# Mutating a minibinder against UPF0102 protein F2658_03100

A loop tryptophan, flanked by a helix and a strand, is the most distinctive residue of this site on the Actinomycetota UPF0102 protein F2658_03100. The binder is a helical minibinder of 74 residues. All structures and binding effects here are model predictions, and experiments might show otherwise.

Target sequence: MVTKIELGKNGESLIADYLIKKGYEILARNWRIKGGEIDLIALAPNGVIVFVEVKSRSSQAFGHPLEAITPEKQSRLIRLSLAWLLENKKWNHPYRIDCAAVLMSSPPEIDYRAGVI

Starting binder: MTIIEFLEKAPNLASAALVALAAKTGDKELMEKAFEAGKYGTKAINRVRAMYVKRYGPLSEEDKEILRSYLNQQ

Folding the sequences together gives this model.
């Protein structure tokens, strides 16, 4: 059986591969600072920097198609995104925050939502 | 509200960072926009971020240190 930690890593890798196939360049994985972490950071083909929150599910247990990220999580993702832009001298660079959900079924099912924050 | 009250009551650290940055310039309008943006999410935060650079140019090293002190809090 796949552990919770292995599911998270597998889901992230699936999303990274999904983005690479769409022409994105992966800039960082599991980027960390004192206040938290960002799962994936990518450069879109159009030059926009993309911060991706990845959610993995192992079970057939099921919510409805879209579940909003909590206000607290949204605020944290925005802060972390700005922190990365500042550290990488990209403060004025256009960016967006995406959410990707992965159901670890056979085959895996990806639900990718651009600009949801 | 005073600058201190704006910082203490800012809805999140991204908003507080932008409030602190605006307060340094004395730009009361931008400080108020930074505070309010924290209530509305990414698009509002991005507008304030863009307004600062448009009005005052690229971030100075002092600006960056101010932002770091808020954005990297635990």
């Amino acid at each position: 059986m796949v552990t919770k930690i292995e599911l998270g890593k597998n889901g992230e890798s699936l999303i990274a591969d999904y983005l690479i196939k769409k022409g994105y360049e992966i800039l960082a994985r599991n980027w960390r600072i004192k206040g938290g972490e960002i799962d994936l950071i990518a450069l879109a083909p159009n030059g926009v920097i993309v911060f991706v929150e990845v959610k993995s599910r192992s079970s057939q247990a099921f919510g409805h198609p879209l579940e909003a990220i909590t206000p607290e999580k949204q605020s944290r993702l925005i802060r972390l995104s700005l922190a990365w832009l500042l550290e990488n001298k990209k403060w004025n660079h256009p960016y967006r925050i995406d959410c990707a959900a992965v159901l670890m079924s056979s085959p895996p099912e990806i639900d990718y939502r651009a600009g949801v924050i | 509200m005073t600058i201190i009250e704006f910082l203490e009551k800012a809805p999140n650290l991204a908003s507080a960072a932008l409030v602190a940055l605006a307060a340094k310039t004395g730009d009361k309008e931008l400080m108020e926009k930074a505070f309010e943006a924290g209530k509305y999410g990414t698009k509002a935060i991005n507008r304030v971020r863009a307004m600062y650079v448009k009005r005052y140019g690229p971030l100075s090293e002092e600006d960056k240190e101010i932002l770091r002190s808020y954005l990297n809090q635990q």

Initially, binder Leu18, Arg49, Leu59, Leu67 and Leu71 surround that tryptophan, Trp91. The binder's fourth helix also meets target Ile78, Asn92 and Tyr95, while its fifth lies against target Arg79, Leu82, Ala83 and Leu86. Each mutant is built on the best design so far, and only improvements are carried forward.

## 1. Y70R

For the binder carrying Y70R, predicted association is disfavored relative to the starting design. Binder Tyr70, in the fifth helix, only grazes target Arg79, and arginine finds no lasting partner. An added positive charge near Arg79 may be unfavorable, even though binder Arg49 gains a hydrogen bond to the backbone of target His93.

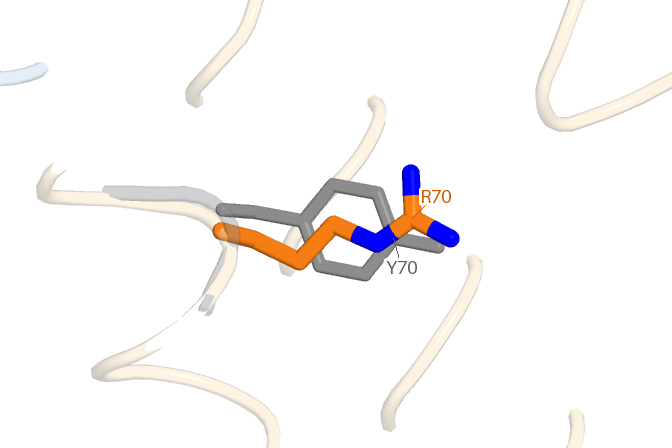
Y70R, with the old side chain gray and the new one orange; target residues, otherwise blue, are too distant to be drawn. Dashes in these pictures mark polar contacts in a single prediction; only those that persist from model to model count as bonds in the text.

## 2. R49V

With R49V, predicted binding weakens sharply. Binder Arg49, in the fourth helix, lies against target Trp91 and Tyr95 and hydrogen-bonds to the Trp91 backbone. The mutant cannot be placed reliably on the target, probably because short, branched valine offers neither the reach nor a side-chain hydrogen-bond donor.

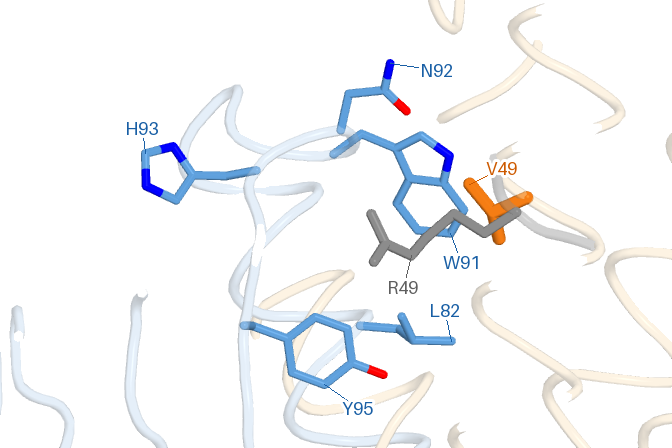
R49V overlaid on the earlier pose, with target Leu82, Trp91, Asn92, His93 and Tyr95.

## 3. L13Q

L13Q, when placed in the starting design, shifts predicted binding unfavorably. Both leucine and glutamine at this second-helix position rest against target Arg79, so the contacts alone do not explain the loss. Leucine may better suit the nonpolar stem of the arginine.

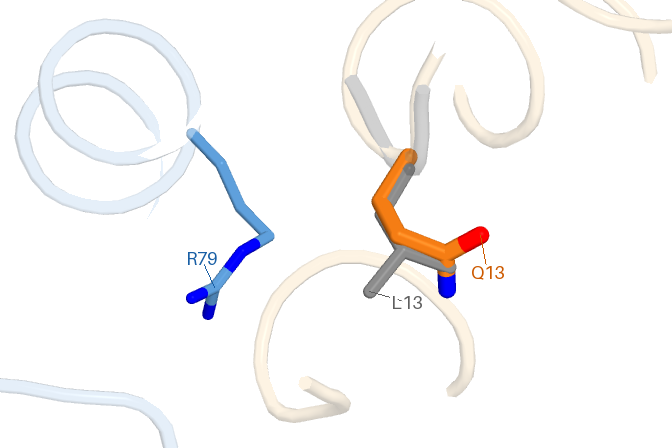
L13Q beside target Arg79.

## 4. T42F, R49W, R68V and L71Q

With T42F, R49W, R68V and L71Q in place, predicted binding falls steeply. No dependable complex emerges. Beforehand, binder Thr42 and Arg49 hydrogen-bond to the target backbone, Arg68 skims target Leu86, and Leu71 sits among target Leu82, Ala83 and Trp91. Bulky rings at the hydrogen-bonding positions or an amide in that hydrophobic patch could be responsible, but their effects cannot be separated.

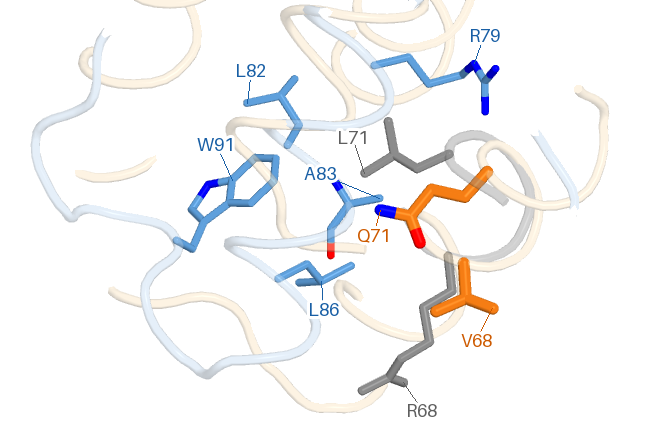
L71Q and R68V overlaid on the earlier pose, with target Arg79, Leu82, Ala83, Leu86 and Trp91.

## 5. V53Y, L59P, R68L and Y70W

Modeling suggests that, upon V53Y, L59P, R68L and Y70W, the binder loses affinity. Binder Tyr53 and Pro59 keep their predecessors' contacts with target Asn92 and Trp91, respectively. Leu68 reaches target Ala83, Leu86 and Glu87, while Trp70 has no stable partner.

The binder also shifts, gaining contacts with target Ile78, Leu82 and Trp91, but its Asn12 leaves target Ser75 and its Leu18 leaves Trp91. The new packing apparently does not repay the rearrangement.

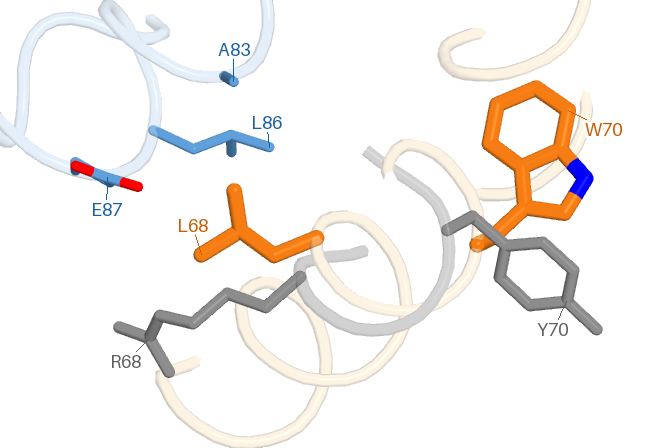
R68L and Y70W with target Ala83, Leu86 and Glu87.

## 6. T42F, R49M, L59F and R68Y

Consider T42F, R49M, L59F and R68Y. Relative to the starting design, predicted affinity is greatly lowered, and the binding geometry is uncertain. Methionine retains much of binder Arg49's length but lacks its charge and its donor for the target Trp91 backbone. That may matter, although new rings at positions that faced target Tyr95, Trp91 and Leu86 could also crowd the interface.

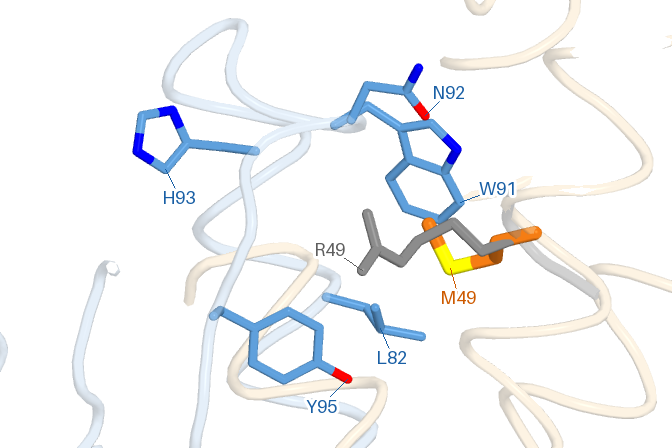
R49M overlaid on the earlier pose, with target Leu82, Trp91, Asn92, His93 and Tyr95.

## 7. A50K

For the binder carrying A50K, predicted association is on par with the starting design. Alanine and lysine at this fourth-helix position both merely brush target Asn92, suggesting a peripheral role. Binder Arg49 gains a hydrogen bond to the target His93 backbone without evident benefit, and Ala50 stays.

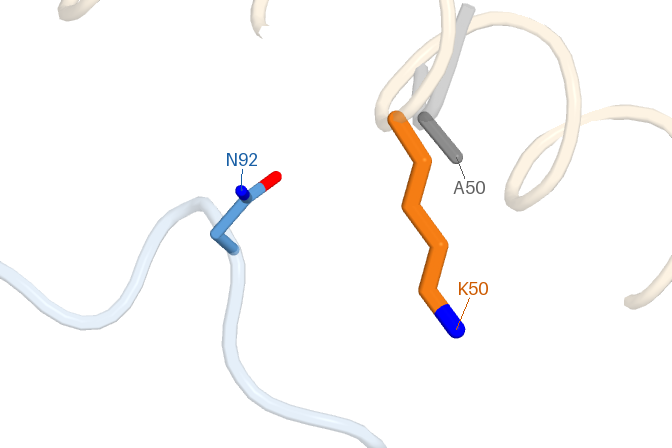
A50K beside target Asn92.

## 8. V53N

With V53N, predicted binding improves. Binder Val53, in the fourth helix, rests against target Asn92. Asparagine keeps that contact and adds a hydrogen bond, plausibly because its amide suits a polar neighbor. Nearby, binder Arg49 gains contact with target Leu82 and a bond to the His93 backbone, while binder Asn46 loses its bond to target Tyr95. This mutant becomes the best design so far.

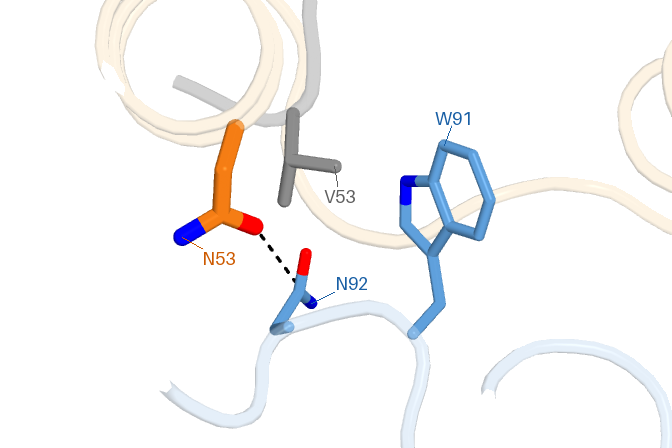
V53N with target Trp91 and Asn92.

## 9. T42V, L67W, Q73W and Q74D

T42V, L67W, Q73W and Q74D, when placed in the best design so far, shift predicted binding very unfavorably. The mutant has no well-defined placement. Valine resembles binder Thr42 in shape but lacks the hydroxyl that presumably bonds to the target Ile117 backbone, and tryptophan may overfill Leu67's space beside target Leu86 and Trp91. The replaced tail glutamines had a backbone bond to target Arg79 and light contacts around Lys34. No single cause is isolated.

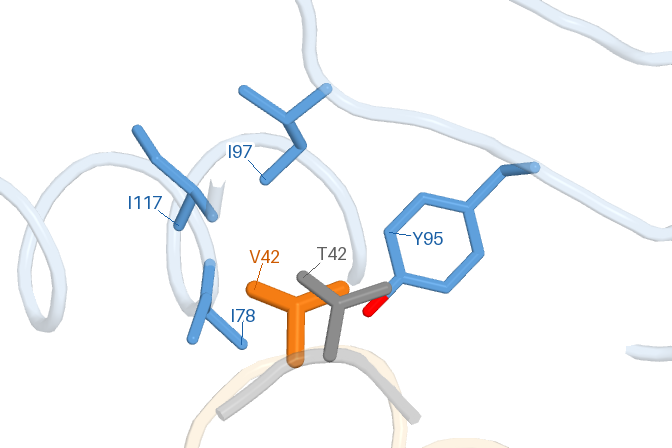
T42V overlaid on the earlier pose, with target Ile78, Tyr95, Ile97 and Ile117.

## 10. N72Y

With N72Y in place, predicted binding stays level. Binder Asn72, in the fifth helix, scarcely reaches target Ile33, Lys34 and Ala83. Tyrosine settles against Ile33 and Ala83 and hydrogen-bonds to target Glu87. These fuller contacts leave the neutral result unexplained, and the mutation is not kept.

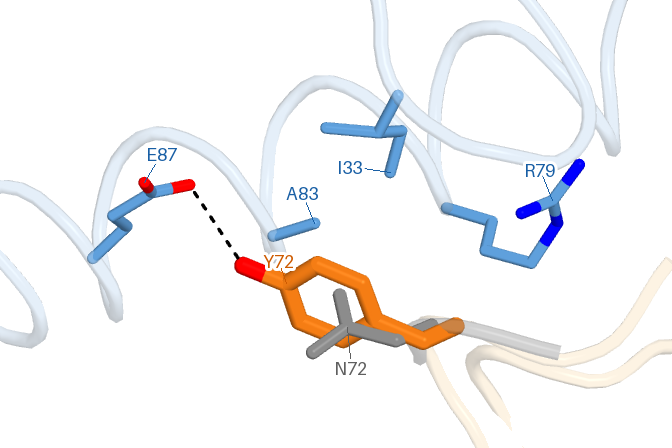
N72Y with target Ile33, Arg79, Ala83 and Glu87.

## 11. L67F

Modeling suggests that, upon L67F, the binder loses much of its affinity. Binder Leu67, in the fifth helix, fits against target Leu86 and Trp91, whereas the mutant yields no trustworthy complex. Both side chains are hydrophobic, so this spot probably depends on leucine's particular size and branched shape.

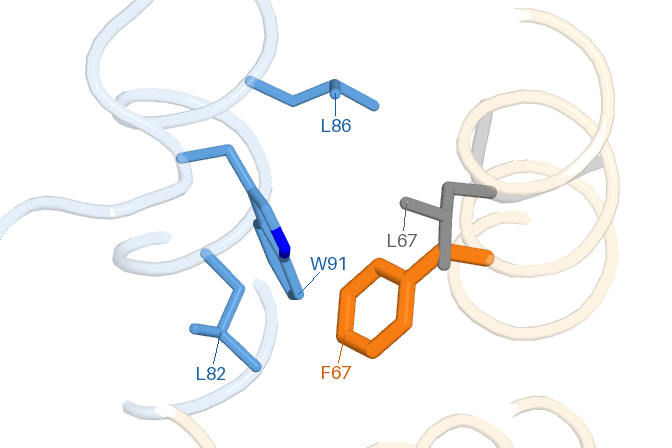
L67F with target Leu82, Leu86 and Trp91.

## 12. E8R, P11E, N12D and N53V

Consider E8R, P11E, N12D and N53V. Relative to the best design so far, predicted affinity is much lower. Binder positions 8 and 11 have no persistent target contact before or after. Asp12 loses the hydrogen bond to target Ser75, Val53 loses the one to target Asn92, and binder Arg49 leaves target Leu82. Reversing V53N probably contributes, though its share is unknown.

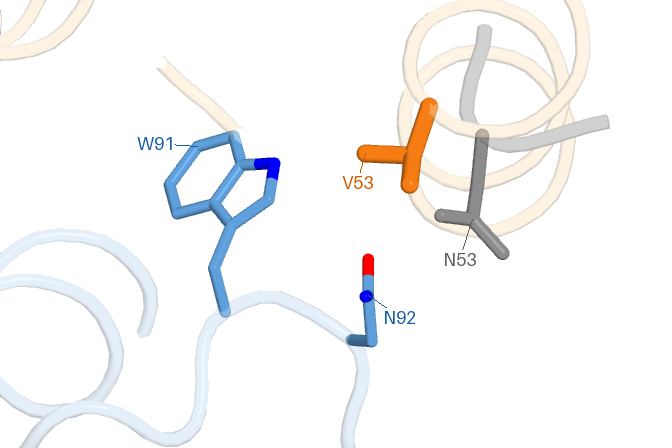
N53V with target Trp91 and Asn92.

## 13. R49K

For the binder carrying R49K, predicted association is favored over the best design so far. Lysine keeps arginine's contacts with target Leu82 and Trp91 and its bond to the Trp91 backbone, while giving up target Tyr95 and His93. Binder Asn46 regains its hydrogen bond to Tyr95. A slimmer side chain that remains long and positively charged may fit this loop more comfortably. R49K is carried forward with V53N.

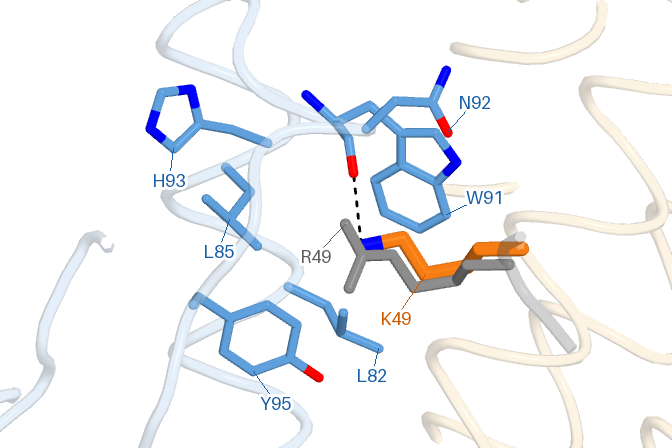
R49K with target Leu82, Leu85, Trp91, Asn92, His93 and Tyr95.

## 14. Q74E

With Q74E, predicted binding holds steady. The binder's terminal glutamine lightly touches target Lys34, and glutamate makes fuller contact. The charges are complementary, but attraction at a presumably mobile chain end may be worth little. The binder keeps Gln74.

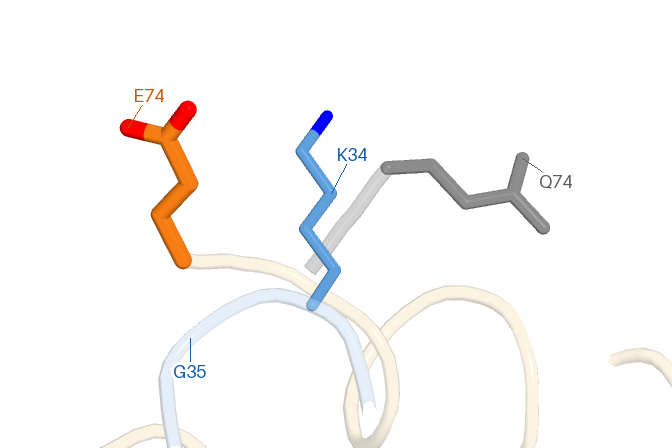
Q74E with target Lys34 and Gly35, the earlier binder overlaid on the new pose.

## 15. N12D, K33A, N46S and D63A

N12D, K33A, N46S and D63A, when placed in the best design so far, shift predicted binding favorably. Binder Asp12 and Ser46 give up hydrogen bonds to target Ser75 and Tyr95, retaining only glancing contact. Positions 33 and 63 have no sustained target contact before or after.

Elsewhere, the backbones of binder Gly38 and Lys39 gain hydrogen bonds to target Gln74, and binder Ile45 gains contact with target Ile78. These gains may outweigh the losses, and the alanines may stabilize their helices, but no mutation earns individual credit. All four are kept.

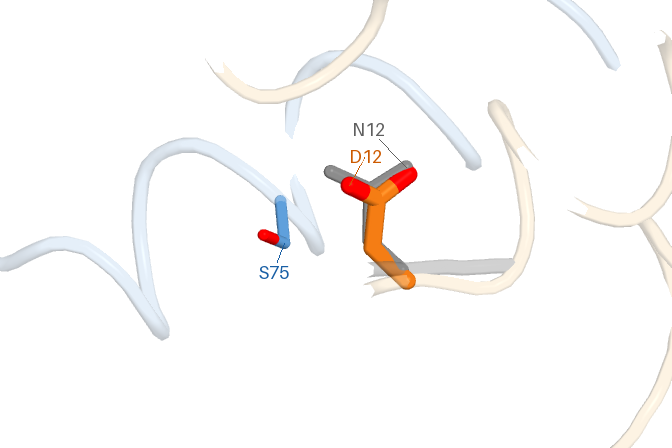
N12D beside target Ser75.

## 16. L18Y, K39L, L59D and L67M

With L18Y, K39L, L59D and L67M in place, predicted binding falls sharply. The mutant has no reliable bound arrangement. The replaced leucines all contact target Trp91, while binder Lys39 bonds to target Gln74 through its backbone. Altered shapes and a new negative charge around the tryptophan plausibly disrupt its hydrophobic enclosure, although the individual effects are unresolved.

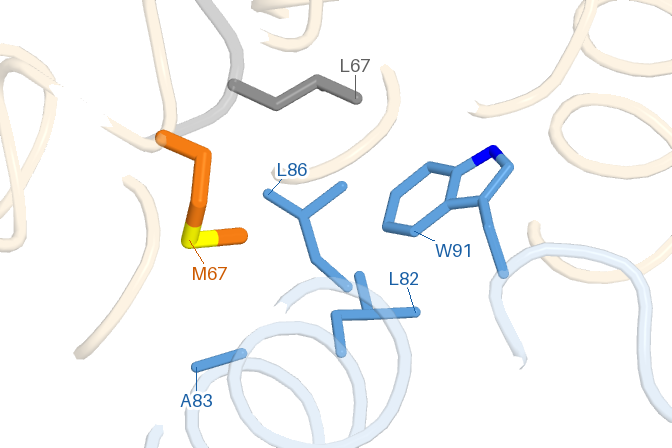
L67M overlaid on the earlier pose, with target Leu82, Ala83, Leu86 and Trp91.

## The final design and the target's preferences

The best design overall is mutant 15, which carries N12D, K33A, N46S, R49K, V53N and D63A. It has a confidently modeled interface and is predicted to bind far better than the starting design.

Final binder: MTIIEFLEKAPDLASAALVALAAKTGDKELMEAAFEAGKYGTKAISRVKAMYNKRYGPLSEEAKEILRSYLNQQ

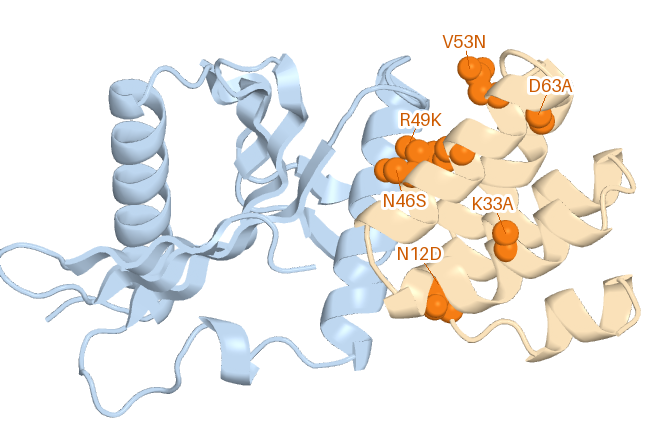
The final complex, with the target pale blue, the binder pale orange and side chains that differ from the start as orange spheres.

The predictions favor a leucine enclosure around target Trp91 and the neighboring helix, supplied by binder positions 18, 59, 67 and 71. Of these, only Leu67 is tested alone. They also favor a long, positive hydrogen-bond donor at 49 for the Trp91 backbone, with lysine ahead of arginine, along with asparagine at 53 for target Asn92 and leucine at 13 against target Arg79. Binder Thr42 bonds to the target Ile117 backbone, Ile45 covers target Ile78 and Leu82, and the third-helix backbone meets target Gln74, though their separate contributions are untested.

The predictions disfavor valine at 49, an aromatic ring at 67, glutamine at 13 and arginine at 70. Extra contacts from positions 72 and 74 bring no computed gain, suggesting that fit around the target's tryptophan loop matters more than additions at the rim.